This site posed a problem of charge. On the Mnd1 HTH domain-containing protein from Halobacteria, it centred on a helix crowded with carboxylates and basic groups, flanked by strands and a loop near the N-terminus. Covering such a surface strips water from its charges, so a binder must offer them new partners.

Target sequence: MPGPETSDRDVDILRYVRLRPEPFATARDIEPKTSVGYKQTRNRLDDLVEKGLLNVEKVGTVNVYWLSDEGKRAVADSDQC

Starting antibody Fv: VH: QVQLVQSGAELKKPGSSVKVSCKASGYTFTRHSMNWVKQAPGQGLEWIGRILPSHDNTHYNQDFKDKATLTVDKSTNTAYMELSSLRSEDTAVYYCARLSLSGLGDWGQGTLVTVSS VL: DIQMTQSPSTLSASVGDRVTITCKASENVYSYVSWYQQKPGKAPKLLIYGASRLQTGVPSRFSGSGSGTDFTLTISSLQPDDFATYYCGQTDKKPYTFGQGTKVEVK

All structures and outcomes here were computed, and none was tested by experiment. HC and LC mark the binder's heavy and light chains, each numbered sequentially rather than by an antibody scheme.

## Variant 1: HC 101

HC p.Leu101Gly, in CDR-H3, was predicted to boost binding. The leucine had rested against target Glu70, whereas glycine only grazed target Glu50, Lys51 and Gly52. LC Tyr32 lost its hydrogen bond to target Asp10, so contacts alone did not explain the gain; perhaps the loop settled better with less bulk. This variant became the parent sequence.

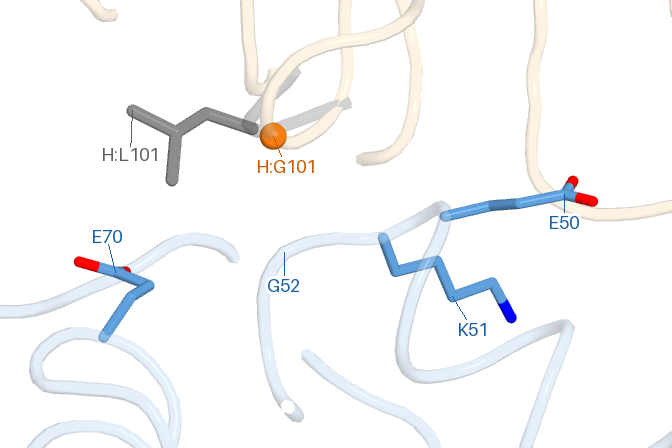
HC p.Leu101Gly near target Glu50, Lys51, Gly52 and Glu70, with the old side chain gray, the new orange and target residues blue. Here and below, any dashes link polar atoms that lie close in one sampled model; only those that persist from model to model count as bonds in the text.

## Variant 2: LC 92 and 94

With LC p.Asp92Gln and p.Lys94Ser in CDR-L3, the antibody was far less likely to bind, by the model. Asp92 had formed a salt bridge with target Lys51, and Lys94 with target Asp47 and Glu50. No reliable placement emerged, plausibly because neutral side chains could not replace these pairings.

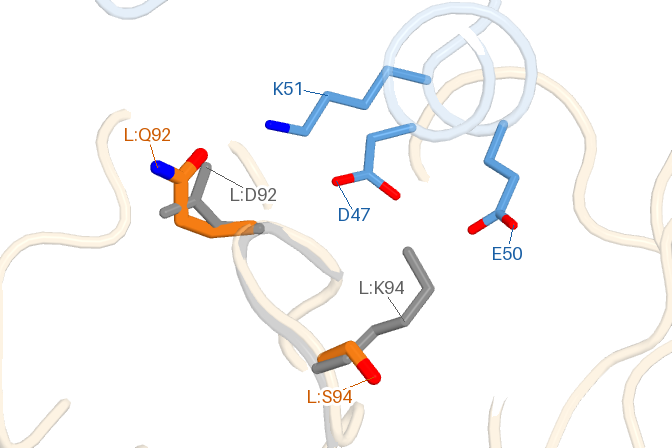
LC p.Asp92Gln and p.Lys94Ser overlaid on the earlier pose, with target Asp47, Glu50 and Lys51.

## Variant 3: HC 50 and LC 32

HC p.Arg50Asn (CDR-H2) with LC p.Tyr32Thr (CDR-L1) was predicted to diminish binding. A salt bridge to target Glu50 became a hydrogen bond. The tyrosine had bonded to target Thr6 and lain against Lys51, while threonine just brushed target Asp8 and Lys51. The antibody shifted, and either edit could have been responsible.

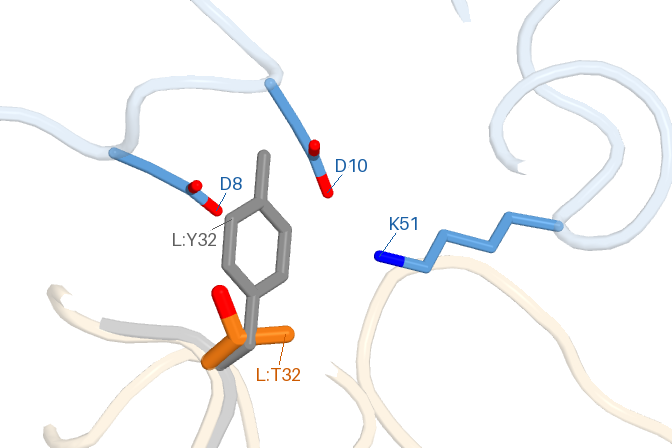
LC p.Tyr32Thr near target Asp8, Asp10 and Lys51, with the old binder overlaid on the new pose.

## Variant 4: HC 33

HC p.Ser33Asn, in CDR-H1, made binding much less likely, by the model. Serine had sat against target Glu50, and the variant could not be docked with confidence. Even an amide may have been too large there.

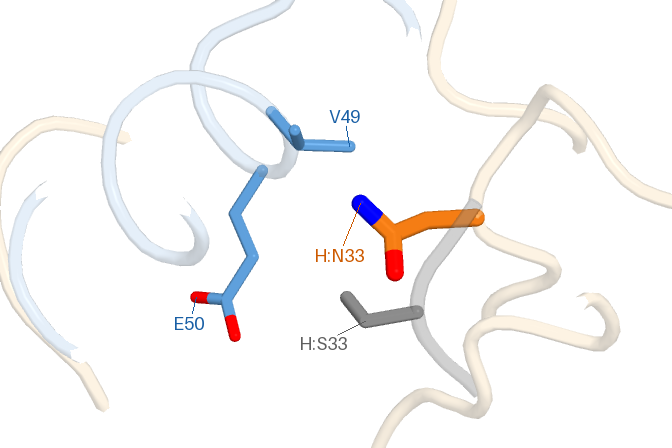
HC p.Ser33Asn beside target Val49 and Glu50.

## Variant 5: LC 32

LC p.Tyr32Ala was predicted to diminish binding sharply, and left the complex poorly defined. A methyl group presumably could supply neither the hydrogen bond to target Thr6 nor the ring's cover for target Lys51.

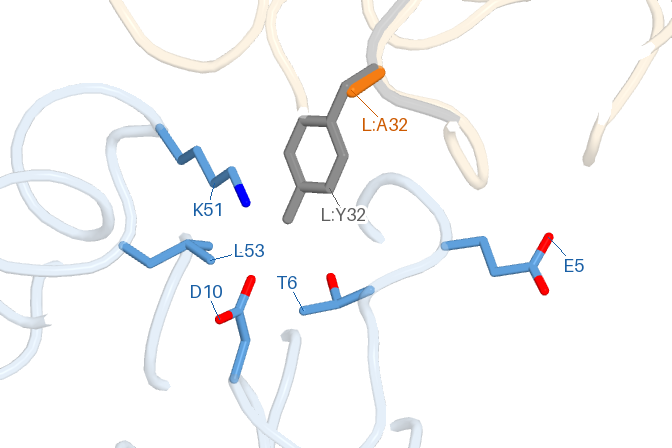
LC p.Tyr32Ala overlaid on the earlier pose, with target Thr6, Asp10 and Lys51.

## Variant 6: HC 31 and LC 94

Combining HC p.Arg31Ile (CDR-H1) with LC p.Lys94Gly left the antibody far less likely to bind, by the model. The arginine had leaned on target Trp66, and the lysine had paired with target Asp47 and Glu50. No convincing arrangement remained, and the two edits' effects could not be separated.

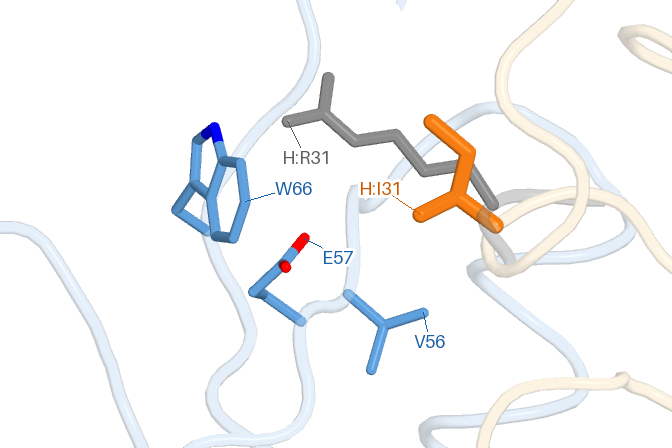
HC p.Arg31Ile overlaid on the earlier pose, with target Val56, Glu57 and Trp66.

## Variant 7: LC 53

LC p.Arg53Leu, in CDR-L2, was predicted to diminish binding greatly. Neither residue touched the target consistently, so local contacts offered no explanation. Farther away, HC Arg31 left target Trp66, and HC His55 lost a hydrogen bond to target Asn63 while meeting Val56.

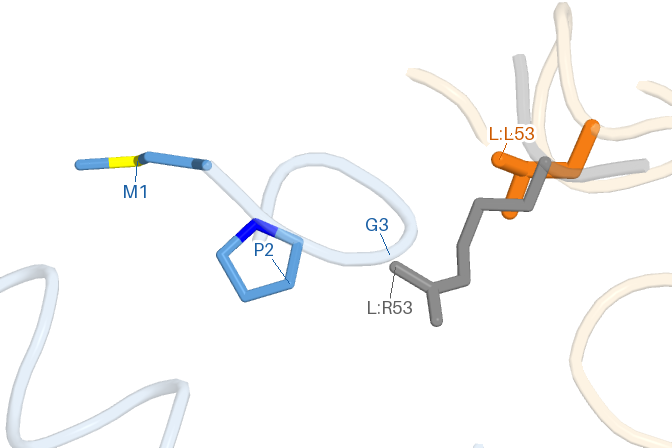
LC p.Arg53Leu with target Met1, Pro2 and Gly3.

## Variant 8: HC 54

By the model, HC p.Ser54Glu in CDR-H2 made binding far less likely. Serine had skimmed target Val56, Lys58 and Asn63. Glutamate pressed against target Val56, Glu57 and Lys58 and bonded to the Lys58 backbone. Placing a carboxylate beside target Glu57 may have cost more than those contacts repaid.

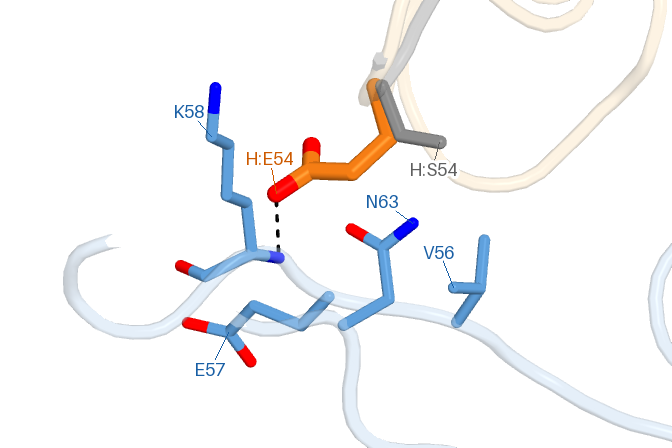
HC p.Ser54Glu beside target Val56, Glu57, Lys58 and Asn63.

## Variant 9: HC 52 and 99

HC p.Leu52Ala (CDR-H2) with HC p.Leu99Ile (CDR-H3) was predicted to diminish binding steeply. Both positions kept their partners, target Asp46 and Glu50 respectively, and HC Ser102 gained contact with target Lys51. The contacts gave no clear cause, though alanine may have left a gap.

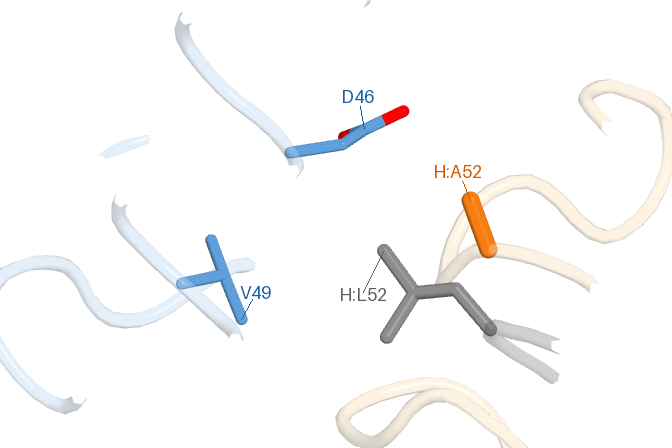
HC p.Leu52Ala near target Asp46 and Val49.

## Variant 10: LC 94

On its own, LC p.Lys94Asn made the antibody much less likely to bind, by the model, and no dependable pose was found. An amide can donate hydrogen bonds but cannot offset the charges of target Asp47 and Glu50. This suggested that losing the lysine could have accounted for variants 2 and 6 too.

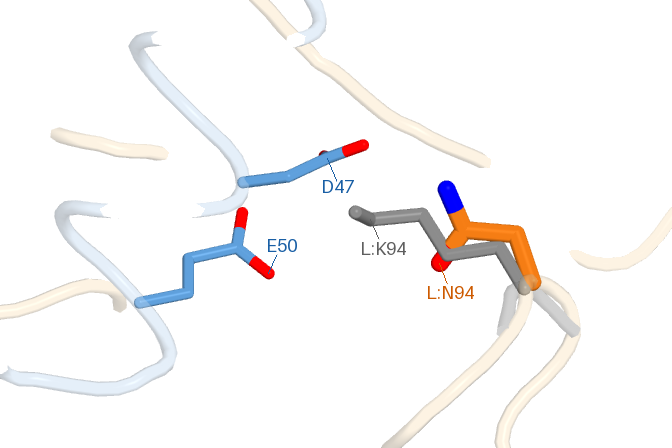
LC p.Lys94Asn overlaid on the earlier pose, with target Asp47 and Glu50.

## Variant 11: HC 57

For HC p.Asn57Tyr, in CDR-H2, the model predicted greatly diminished binding. Asparagine had hydrogen-bonded to target Asn43 and Asp46. With tyrosine the docking became uncertain, probably because the long ring could not reproduce that compact geometry.

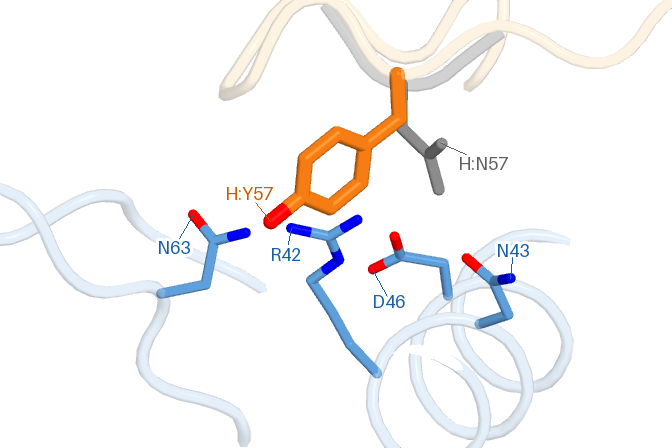
HC p.Asn57Tyr overlaid on the earlier pose, with target Arg42, Asn43, Asp46 and Asn63.

## Variant 12: HC 54 and 101

HC p.Ser54Thr with HC p.Gly101Ser left predicted binding essentially unchanged. Threonine fitted more closely against target Val56 and Lys58, while the new serine lightly touched target Lys51, Gly52 and Glu70. Small neutral residues seemed tolerated, although opposing effects could have cancelled. Neither edit was kept.

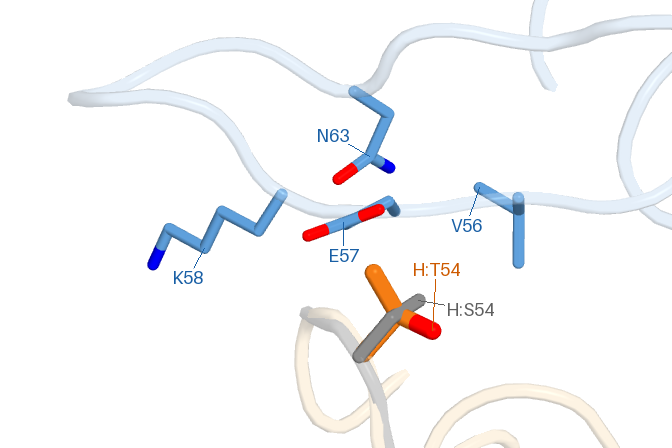
HC p.Ser54Thr beside target Val56, Glu57, Lys58 and Asn63.

## Variant 13: HC 33

HC p.Ser33Tyr was predicted to diminish binding severely. The serine's contact with target Glu50 gave way to an unresolved complex. Since asparagine had done likewise, a shortage of room seemed the simplest reading.

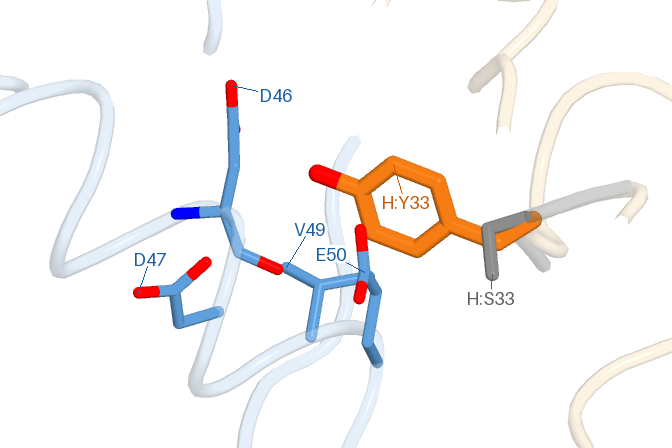
HC p.Ser33Tyr overlaid on the earlier pose, with target Asp46, Asp47, Val49 and Glu50.

## Variant 14: HC 99

With HC p.Leu99Thr, the antibody was about as likely to bind as before, by the model. Threonine still met target Glu50, suggesting that a smaller branched residue sufficed. New hydrogen bonds, from HC Ser54 to target Asn63 and between the HC Gly101 and target Gly52 backbones, brought no net gain. The parent sequence stayed.

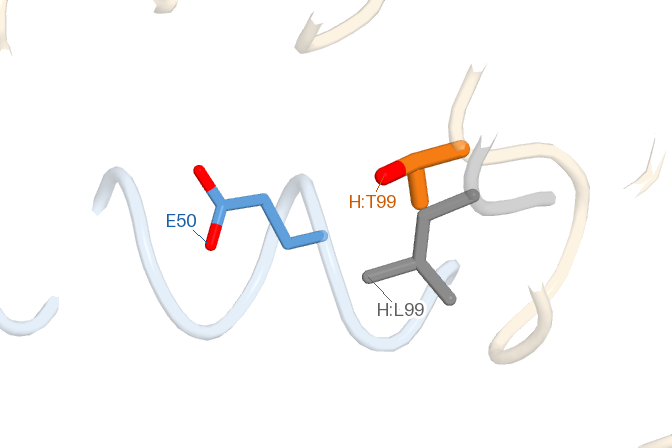
HC p.Leu99Thr against target Glu50.

## Variant 15: HC 52 and 99

HC p.Leu52Met with HC p.Leu99Ile was predicted to boost binding. Methionine kept the contact with target Asp46 and also reached Val49, while isoleucine stayed against target Glu50. HC Arg50 gained a salt bridge to target Asp47, HC His55 met target Arg42 and HC Ser102 met target Lys51, though HC Arg31 left target Trp66.

Variant 9 differed only in having alanine at HC 52, so that position mattered, probably because a long, flexible side chain filled the space over the helix. Isoleucine's own contribution was never isolated. Both edits entered the parent sequence.

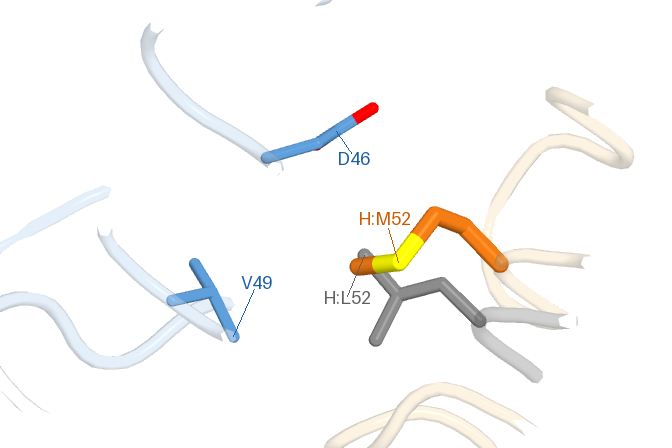
HC p.Leu52Met near target Asp46 and Val49.

## Variant 16: HC 99

HC p.Ile99Gly made binding less likely, by the model. Glycine scarcely reached target Glu50, which also lost its contact with HC Ser33 and its salt bridge with HC Arg50. A side chain here, whether leucine, isoleucine or threonine, apparently helped hold that glutamate among its partners.

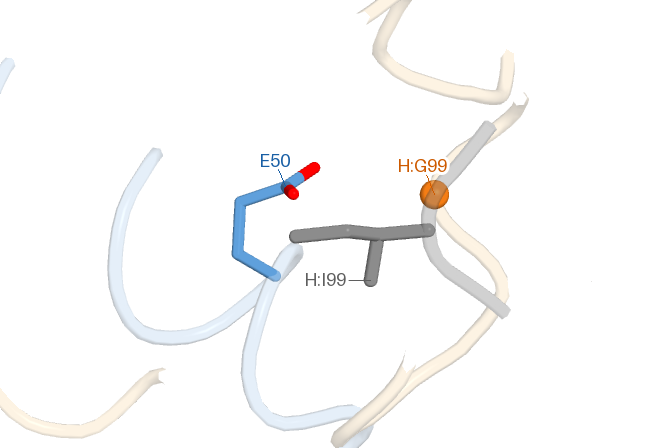
HC p.Ile99Gly beside target Glu50.

## Variant 17: HC 31 and LC 32

Together, HC p.Arg31Tyr and LC p.Tyr32Ser were predicted to diminish binding drastically, with no trustworthy placement. In this parent sequence Arg31 had paired with target Glu57, and Tyr32 had engaged target Thr6 and Lys51. Given variant 5, losing the LC ring might have been enough, leaving the arginine's importance unsettled.

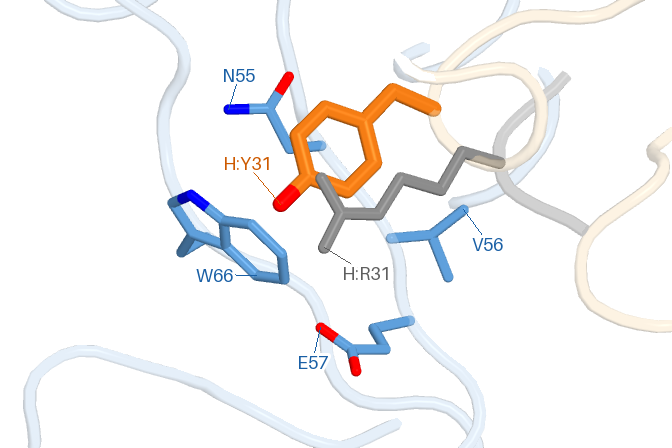
HC p.Arg31Tyr near target Asn55, Val56, Glu57 and Trp66.

## Variant 18: HC 55

HC p.His55Phe, in CDR-H2, left the antibody far less likely to bind, by the model. Histidine had rested on target Arg42 and Asn63 and hydrogen-bonded to Asp46 and Asn63. Phenylalanine kept only the packing against target Asn63. The pose moved, separating HC Met52 from target Asp46 and breaking HC Asn57's bond to target Asn43. The ring nitrogens probably mattered more than aromatic bulk.

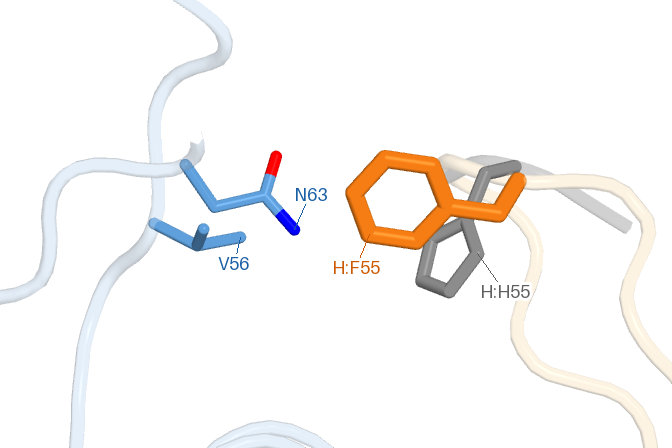
HC p.His55Phe near target Val56 and Asn63, with the old binder overlaid on the new pose.

## What the target wanted

The best design was variant 15, carrying HC p.Leu52Met, p.Leu99Ile and p.Leu101Gly. By the model it was far more likely to bind than the starting antibody, although its interface was predicted with only moderate confidence.

Final Fv: VH: QVQLVQSGAELKKPGSSVKVSCKASGYTFTRHSMNWVKQAPGQGLEWIGRIMPSHDNTHYNQDFKDKATLTVDKSTNTAYMELSSLRSEDTAVYYCARISGSGLGDWGQGTLVTVSS VL: DIQMTQSPSTLSASVGDRVTITCKASENVYSYVSWYQQKPGKAPKLLIYGASRLQTGVPSRFSGSGSGTDFTLTISSLQPDDFATYYCGQTDKKPYTFGQGTKVEVK

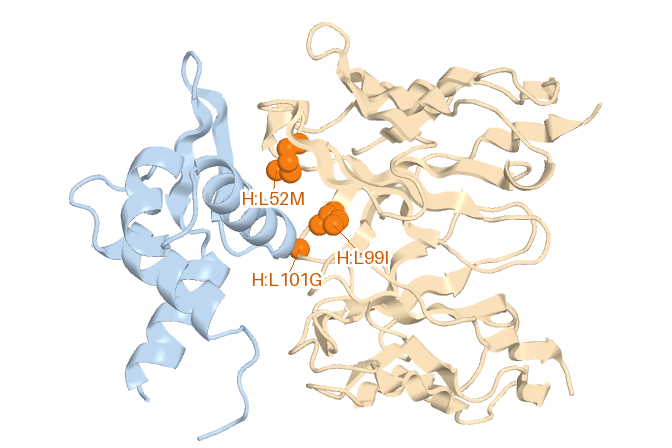
The final complex, target pale blue and binder pale orange, with side chains that differ from the start as orange spheres.

The predictions favored matching the helix's charges. LC Lys94 and HC Arg50 both paired with target Asp47 and Glu50, and LC Asp92 with target Lys51, though only the lysine was edited alone. Around target Glu50 they favored a small HC Ser33 and a branched residue at HC 99, alongside a hydrogen bond from LC Tyr96.

Near target Asp46 they preferred hydrogen-bonding HC His55 and Asn57, with methionine at HC 52 extending to target Val49. They also favored tyrosine at LC 32, spanning target Thr6 and Lys51, and small neutral residues at HC 54 and 101. They argued against neutralizing LC 94, enlarging HC 33 or 57, trimming LC 32 or HC 52 and 99 to minimal side chains, and putting glutamate at HC 54, phenylalanine at HC 55 or leucine at LC 53.